How does a binder grip a mostly helical surface where greasy side chains lie among acids and bases? It has to cover the nonpolar patches while leaving nearby polar groups either water or a partner. The target is a NifU C-terminal domain-containing protein of the NIF system for FeS cluster assembly, from Bacteroidota, and the binder is a nanobody.

Target sequence: MDKVEIREKVEKALEEIRPYLMNDGGNLSLISIDEDLTVNIRLEGNCVGCRINHMTMKLGVEETIRKYVPHIKGVVSVE

Starting nanobody: DVQLVESGGGLVQAGGSLRLSCAASGFTSGLYVSYWGRQAPGKGREWVSGIGSGSGSTAYASSVKGRFTISRDNAKNTLYLQMNNLKPEDTALYYCVKRVFPTGGGGGDYYSLHYWGQGTQVTVSS

Backbone model:
């Protein structure tokens, strides 16, 4: 799977989960995909308990991405 | 509809171990994340550890990494938290949560469903 296909599948995964973050008053952005296939995202939002929501949503995002790209190294939330 | 019941809490001396269980009464299809949180008196809620429904990716709070292990048994519909080398600062009400991300179906309903347990008390004496 080449870099263009990986990015397209990652973006598809992010669009699948984005409405759930937006419903909670948050959002996410794809920042980059590293050479080792670490997917860097930014989680944003005005939510009570955002720290708990961010960790849970990061896992949700990771599981969604792995549906399309099982071999990613992981998902990292950047500031 | 899903109900969560925690068990396995109790009183233990520092350095000891406990295994918490969270039994679910219903099935959840599709994407979800299960996690353990805790709340000590006078402190806010703290996210402890989570596990995803698909590949089973895990994450841990830095305060428990290396000491706690999250796992699940899908056949028993049960989530576990193995807690080793317990410290007094681990004293808290521990609760499990399942956050569901429904996909498909007929509507544009994007609510995240949260199912909460009532919690099980863990008390670590010095």
């Amino acid at each position: 799977m080449d870099k263009v296909e990986i990015r397209e599948k990652v973006e598809k995964a992010l669009e699948e989960i984005r409405p759930y973050l937006m419903n909670d008053g948050g959002n996410l952005s794809l920042i980059s995909i590293d050479e080792d296939l670490t997917v860097n995202i930014r989680l944003e939002g005005n939510c009570v308990g955002c720290r708990i929501n961010h960790m849970t949503m990061k896992l949700g995002v990771e599981e969604t991405i792995r549906k399309y790209v099982p071999h990613i190294k992981g998902v990292v939330s950047v500031e | 509809d899903v109900q969560l019941v925690e068990s396995g809490g109790g009183l233990v001396q520092a350095g000891g171990s406990l295994r918490l269980s969270c039994a679910a009464s219903g099935f959840t299809s599709g994407l979800y994340v299960s996690y353990w949180g805790r709340q000590a008196p006078g402190k806010g809620r703290e996210w402890v550890s989570g596990i995803g429904s698909g590949s089973g990716s895990t994450a841990y709070a830095s305060s428990v990494k290396g000491r706690f292990t999250i796992s699940r048994d899908n056949a028993k519909n049960t989530l576990y938290l193995q807690m080793n080398n317990l410290k007094p600062e681990d004293t808290a009400l521990y609760y499990c949560v399942k956050r569901v991300f429904p996909t498909g179906g007929g509507g544009g309903d994007y609510y995240s469903l949260h199912y909460w347990g009532q919690g099980t008390q863990v008390t670590v004496s010095s």

All structures and binding effects here come from computation, and none is a laboratory measurement. Residues are numbered sequentially along each chain, with no antibody numbering scheme. Each step mutates the baseline, the best design so far, and every mutation is in the binder.

## Step 1: Y35T

Q: Y35, in CDR1, rests against target I52 and T56. What does Y35T do?

A: Predicted affinity is lower. Threonine keeps T56 but misses I52, and binder W47 loses target L59. The short side chain probably leaves space that the ring fills.

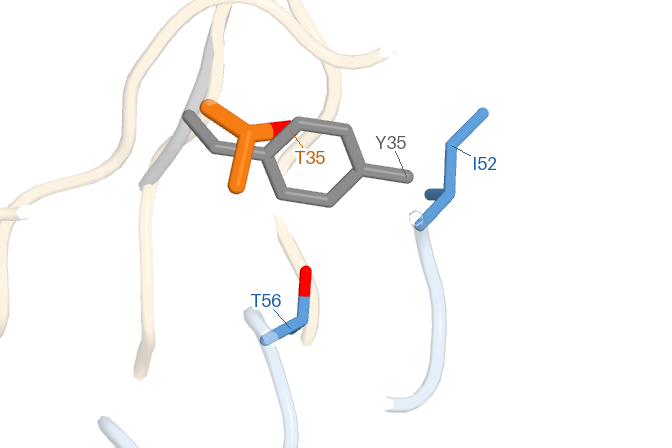
Y35T beside target I52 and T56, with the old side chain gray, the new one orange and target residues blue, as in all close-ups. Dashes in these pictures mark polar contacts in a single prediction; a bond that most other predictions lack is treated as absent in the text.

## Step 2: L31Q

Q: L31, also in CDR1, leans on target E63. How does L31Q fare?

A: It is predicted to bind more weakly. Glutamine only grazes target E63, T64 and K67, and the backbone at binder G56 and S57 loses its hydrogen bonds to E63. The polar amide may sit less snugly than leucine.

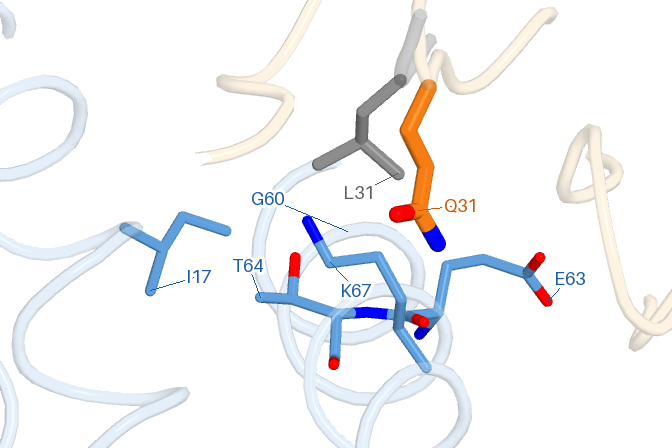
L31Q with target G60, E63, T64 and K67.

## Step 3: L31F+S55L

Q: L31 contacts target E63, which S55 in CDR2 hydrogen-bonds through both backbone and side chain. What follows from L31F+S55L?

A: Predicted affinity is about the same, so the baseline stands. F31 lies against target G60, while L55 keeps the backbone bond and meets target R66. New packing may offset the lost hydroxyl bond and the loss of binder S57's bond to target E62.

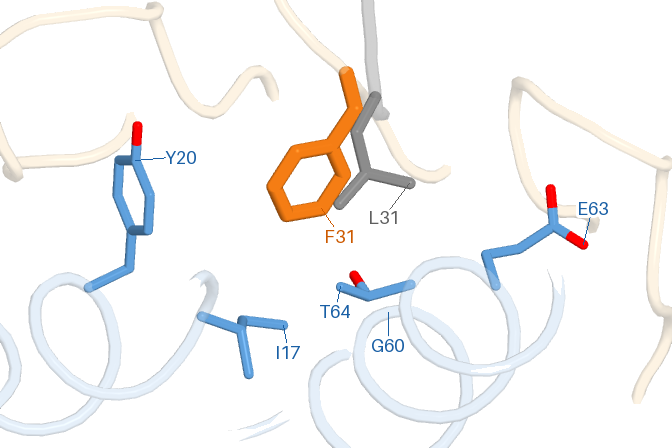
L31F with target G60, E63 and T64.

## Step 4: G52L

Q: G52, in CDR2, just brushes target E63. What happens with G52L?

A: The mutation is predicted to diminish binding sharply. No reliable bound arrangement emerges, so there are no new contacts to interpret. Glycine needs little room and permits unusual backbone angles, and either property could matter here.

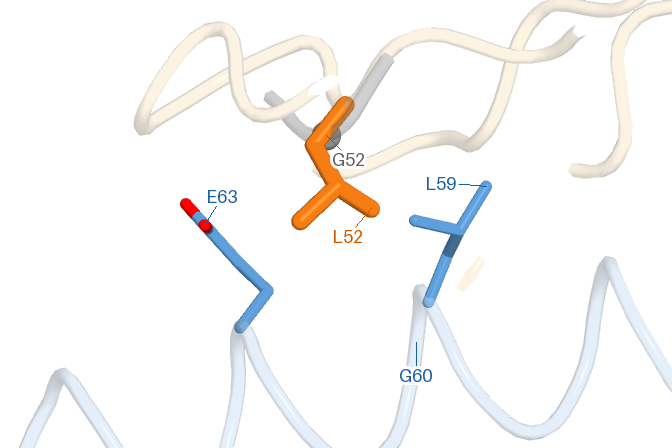
G52L near target L59, G60 and E63.

## Step 5: L31R+S57N

Q: L31 touches target E63, and S57 in CDR2 hydrogen-bonds to target E62, R66 and E63. What about L31R+S57N?

A: Predicted affinity is lower. R31 forms a salt bridge with target E16 and a hydrogen bond to T64, but sits near the positive K67. N57 retains only E62. Repulsion and lost CDR2 bonds may outweigh the gains, though the mutations cannot be judged separately.

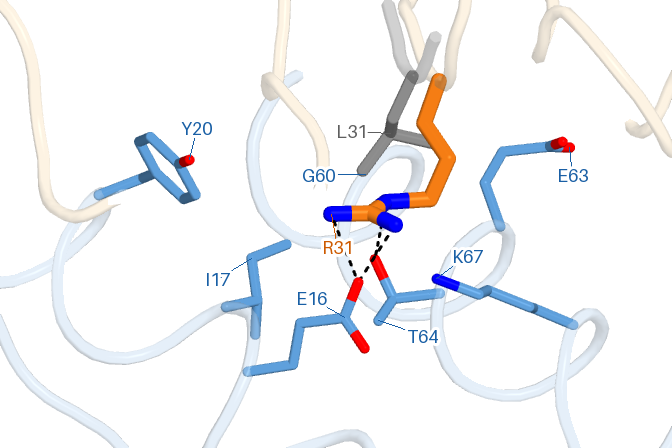
L31R among target E16, E63, T64 and K67.

## Step 6: Y32F+R99W

Q: Y32, in CDR1, has no lasting target contact. R99, in CDR3, forms a salt bridge with target D24 and lies against T56. What does Y32F+R99W bring?

A: The pair is predicted to boost binding and becomes the baseline. W99 nestles against target L21, I52 and T56 and hydrogen-bonds to D24, whereas F32 merely skims E63. Elsewhere, binder T103 gains a hydrogen bond to target K67, and binder Y35 and W47 give up I52. An indole can cover nonpolar surface while still donating a hydrogen bond, a plausible explanation, but neither mutation is tested alone.

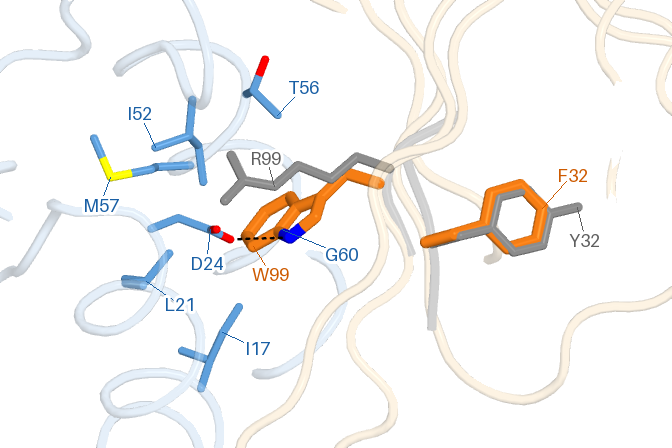
Y32F+R99W with target L21, D24, I52 and T56.

## Step 7: V33F+Y110H

Q: V33, in CDR1, sits against target T56 and L59, and Y110, in CDR3, against target P19 and Y20. Where does V33F+Y110H lead?

A: Predicted affinity is far lower, and the complex cannot be modelled with confidence. Phenylalanine may be too bulky for valine's place, although histidine could share the blame.

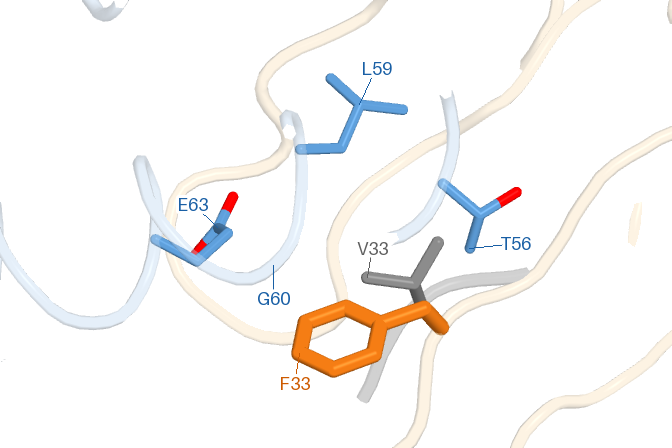
V33F near target T56, L59, G60 and E63.

## Step 8: G54R

Q: G54, in CDR2, hydrogen-bonds to target E63 through its backbone. What is the effect of G54R?

A: Predicted binding hardly changes, and the mutation is not kept. The backbone bond survives, and arginine lies along target K67 without forming a salt bridge. The main chain seems to do the work here.

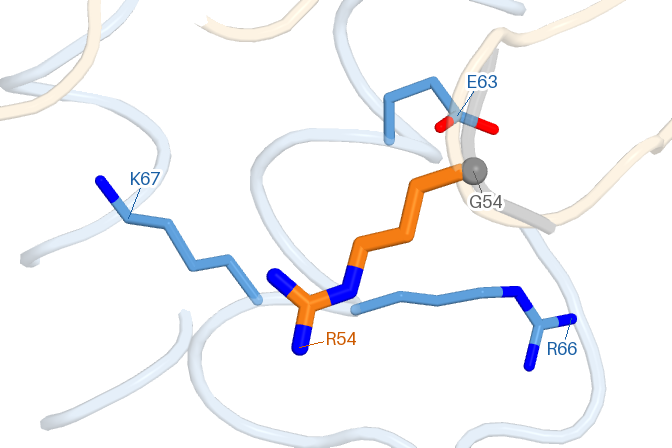
G54R with target E63, R66 and K67.

## Step 9: Y110R

Q: Y110 lies against target P19 and Y20. How does Y110R compare?

A: The predicted affinity holds level, leaving the baseline in place. Arginine covers the same residues, probably with its long carbon chain, so the ring appears dispensable.

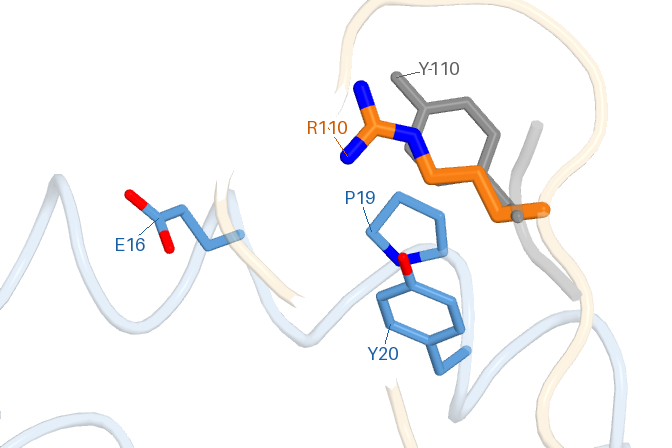
Y110R with target E16, P19 and Y20.

## Step 10: S53N+S55T

Q: In CDR2, S53 lightly touches target E63 and S55 hydrogen-bonds to it. What comes of S53N+S55T?

A: This design is predicted to bind more weakly. N53 stays peripheral, and T55 keeps the hydrogen bonds while adding packing against target E63 and R66. Binder T103 loses its bond to target K67, but the local contacts do not explain the decline.

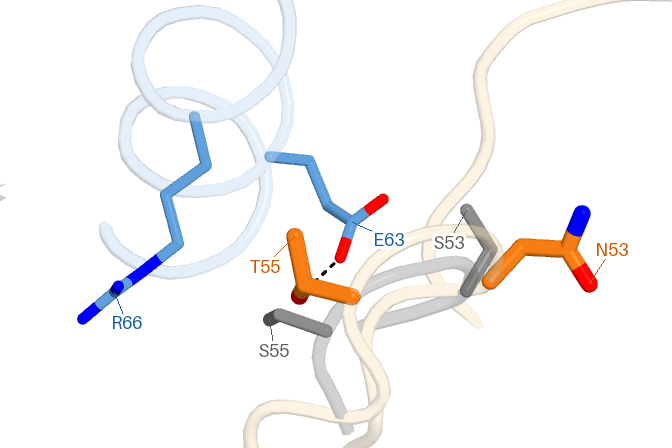
S53N+S55T beside target E63 and R66.

## Step 11: F101L

Q: F101, in CDR3, contacts target I17, Y20 and G60. What does F101L change?

A: Predicted affinity is higher, and this is the new baseline. L101 lies against target G60 and E63. Binder W99 gains target M57 and G60, and binder P102 gains target E16, although their respective hydrogen bonds to D24 and Y20 disappear. The smaller side chain probably lets its neighbours settle closer.

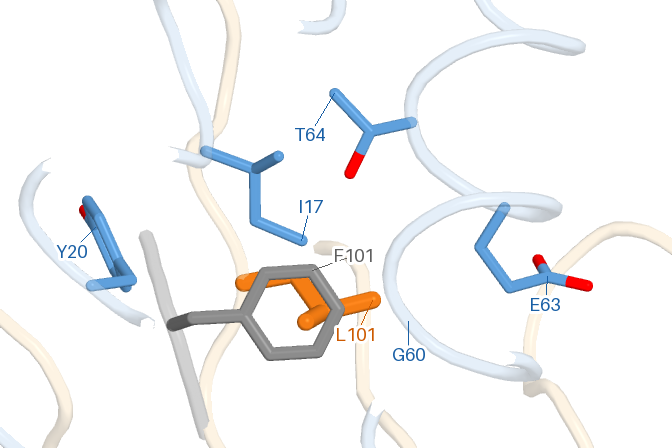
F101L with target I17, Y20, G60 and E63.

## Step 12: Y110R

Q: In this baseline, Y110 only grazes target Y20. What does Y110R do now?

A: Predicted binding is essentially unchanged, and tyrosine stays. Arginine makes only glancing contact with target N23, suggesting a position at the rim of the interface.

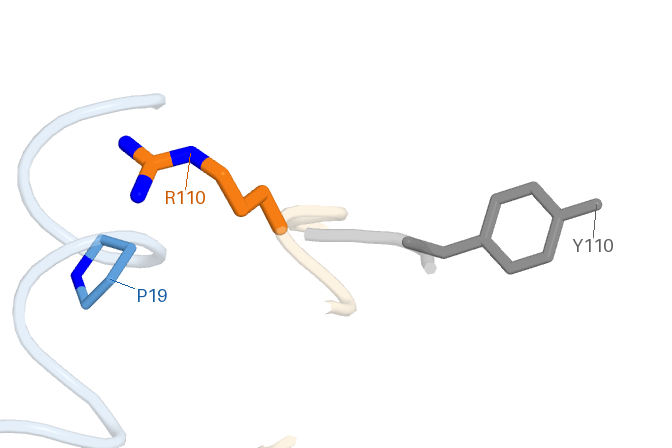
Y110R near target P19, with the old binder laid onto the new pose.

## Step 13: P102A

Q: P102, in CDR3, fits against target E16, I17 and Y20, and its backbone hydrogen-bonds to K67. What follows from P102A?

A: It is predicted to diminish binding. Alanine just brushes Y20. Binder F32 and L101 find new contacts, but W99 loses target L21 and G60. Proline likely supplies both a packing surface and the stiffness that positions the loop.

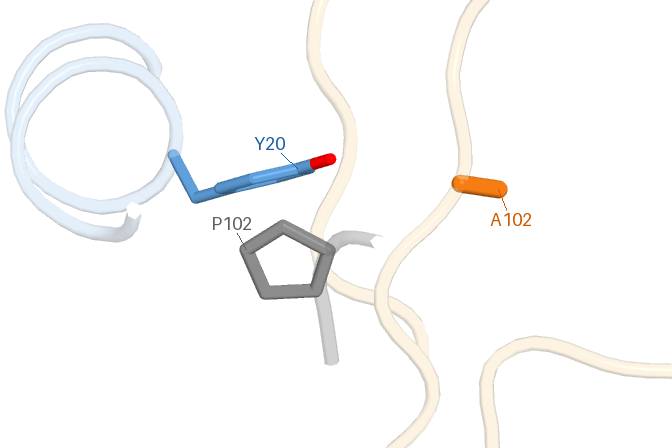
P102A near target Y20, with the old binder laid onto the new pose.

## Step 14: V33T

Q: V33 rests on target T56 and L59. How does V33T fare?

A: Predicted affinity is much lower. Threonine keeps only L59, and in CDR3, Y111 loses target P19 and Y20 while S112 loses its hydrogen bond to the Y20 backbone. Threonine has nearly valine's shape, so the likely cost is a hydroxyl in a spot suited to a methyl group.

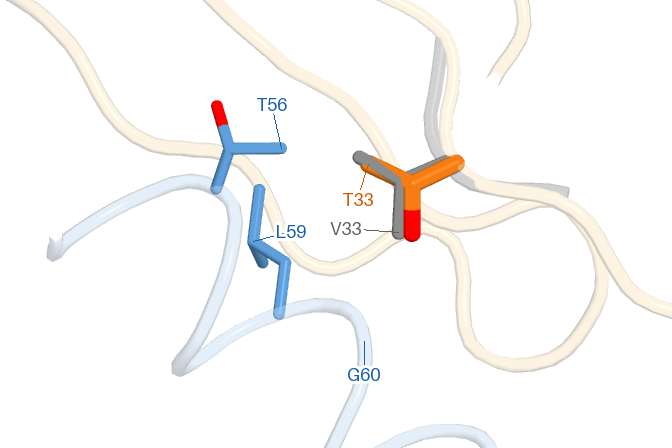
V33T with target T56, L59 and G60.

## Step 15: Y35L

Q: Y35 now contacts just target T56. What happens with Y35L?

A: The design is predicted to bind far more weakly. Leucine still touches T56, but binder V33 loses that residue, and framework W47 shifts its packing and loses its hydrogen bond to it. With threonine also unfavorable here, the tyrosine ring may serve to brace its neighbours.

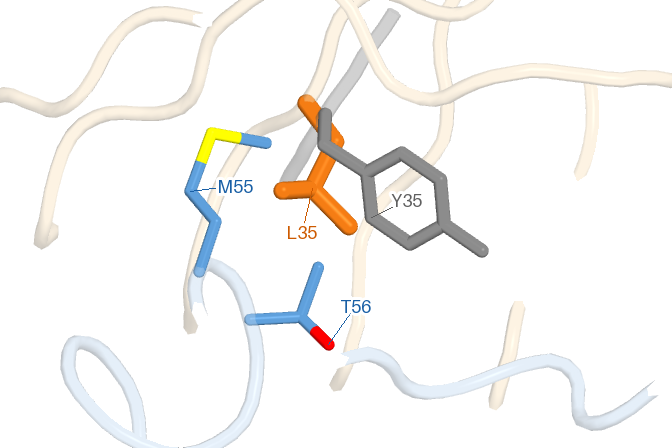
Y35L beside target M55 and T56.

## Step 16: P102I+G104M

Q: P102 engages target E16, I17, Y20 and K67, while G104, also in CDR3, skims target E16, K67 and Y68. What about P102I+G104M?

A: A large drop in affinity is predicted. I102 makes only a backbone hydrogen bond to Y20, M104 finds no lasting partner, and binder L101 moves from target G60 and E63 to I17 and Y20. Losing proline may reshape the loop, as with alanine, though replacing glycine could contribute.

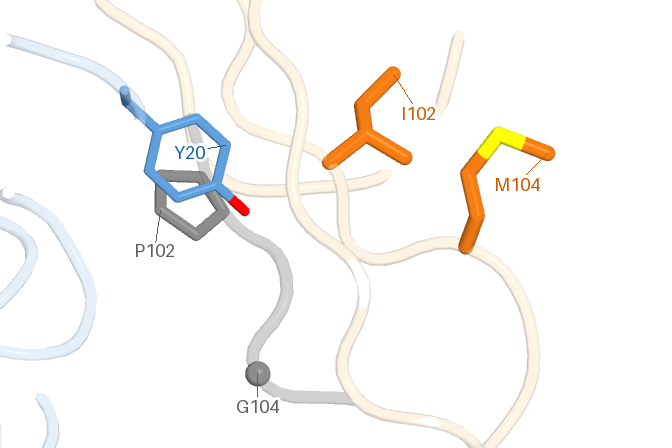
P102I+G104M near target Y20, with the old binder laid onto the new pose.

## Step 17: S55V+Y111F

Q: S55 hydrogen-bonds to target E63, and Y111, in CDR3, lies across target P19, Y20 and N23. What does S55V+Y111F do?

A: Predicted affinity is lower, so the baseline is retained. V55 meets target R66 but makes no bond to E63, and F111 only brushes Y20 and N23. Either loss could be responsible. Since S55L is tolerated in step 3, serine's hydroxyl alone is an unlikely explanation.

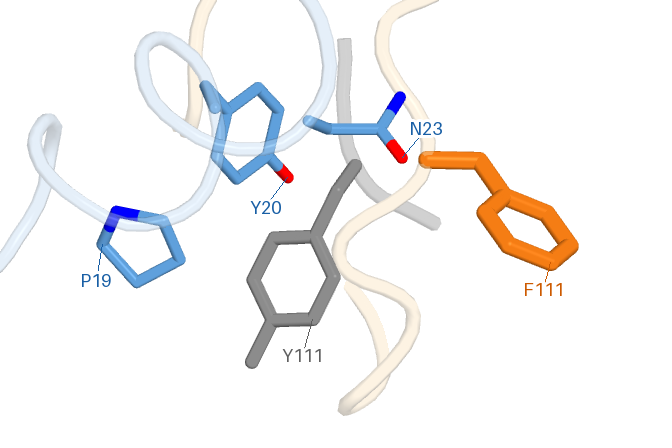
Y111F with target P19, Y20 and N23.

## The resulting design

The best design overall carries Y32F+R99W+F101L. It is predicted to bind far more tightly than the start, with moderate confidence in the modelled interface.

Final nanobody: DVQLVESGGGLVQAGGSLRLSCAASGFTSGLFVSYWGRQAPGKGREWVSGIGSGSGSTAYASSVKGRFTISRDNAKNTLYLQMNNLKPEDTALYYCVKWVLPTGGGGGDYYSLHYWGQGTQVTVSS

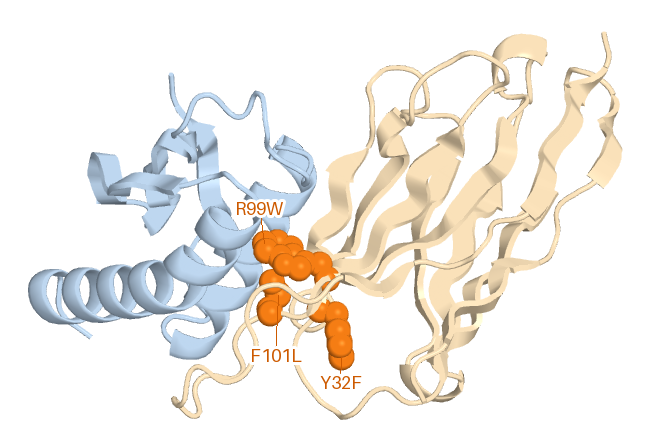
The whole final complex, with the target pale blue, the binder pale orange and side chains that differ from the start as orange spheres.

## What this target wants

The predictions favor a closely fitted, largely nonpolar centre. Binder W99, introduced together with F32, spreads over target L21, I52, T56, M57 and G60. Beside it, leucine is preferred to phenylalanine at 101, and proline at 102 fits against target E16, I17 and Y20. Around target T56 and L59, the models favor small, nonpolar V33 and aromatic Y35, alongside framework W47.

Polar contacts border this centre. The binder's G54 backbone and S55 hydrogen-bond to target E63, its S57 to target E62, and its S112 and H114 to target D24, while its Y111 covers target P19, Y20 and N23. Binder positions 54 and 110 accept arginine with no predicted gain.

The predictions argue against bulk at binder position 52, a polar or possibly a large side chain at 33, smaller nonaromatic residues at 35, glutamine at 31, and replacing P102. An added salt bridge or extra packing does not by itself signal higher predicted affinity, so judge each mutation also by what its neighbours keep.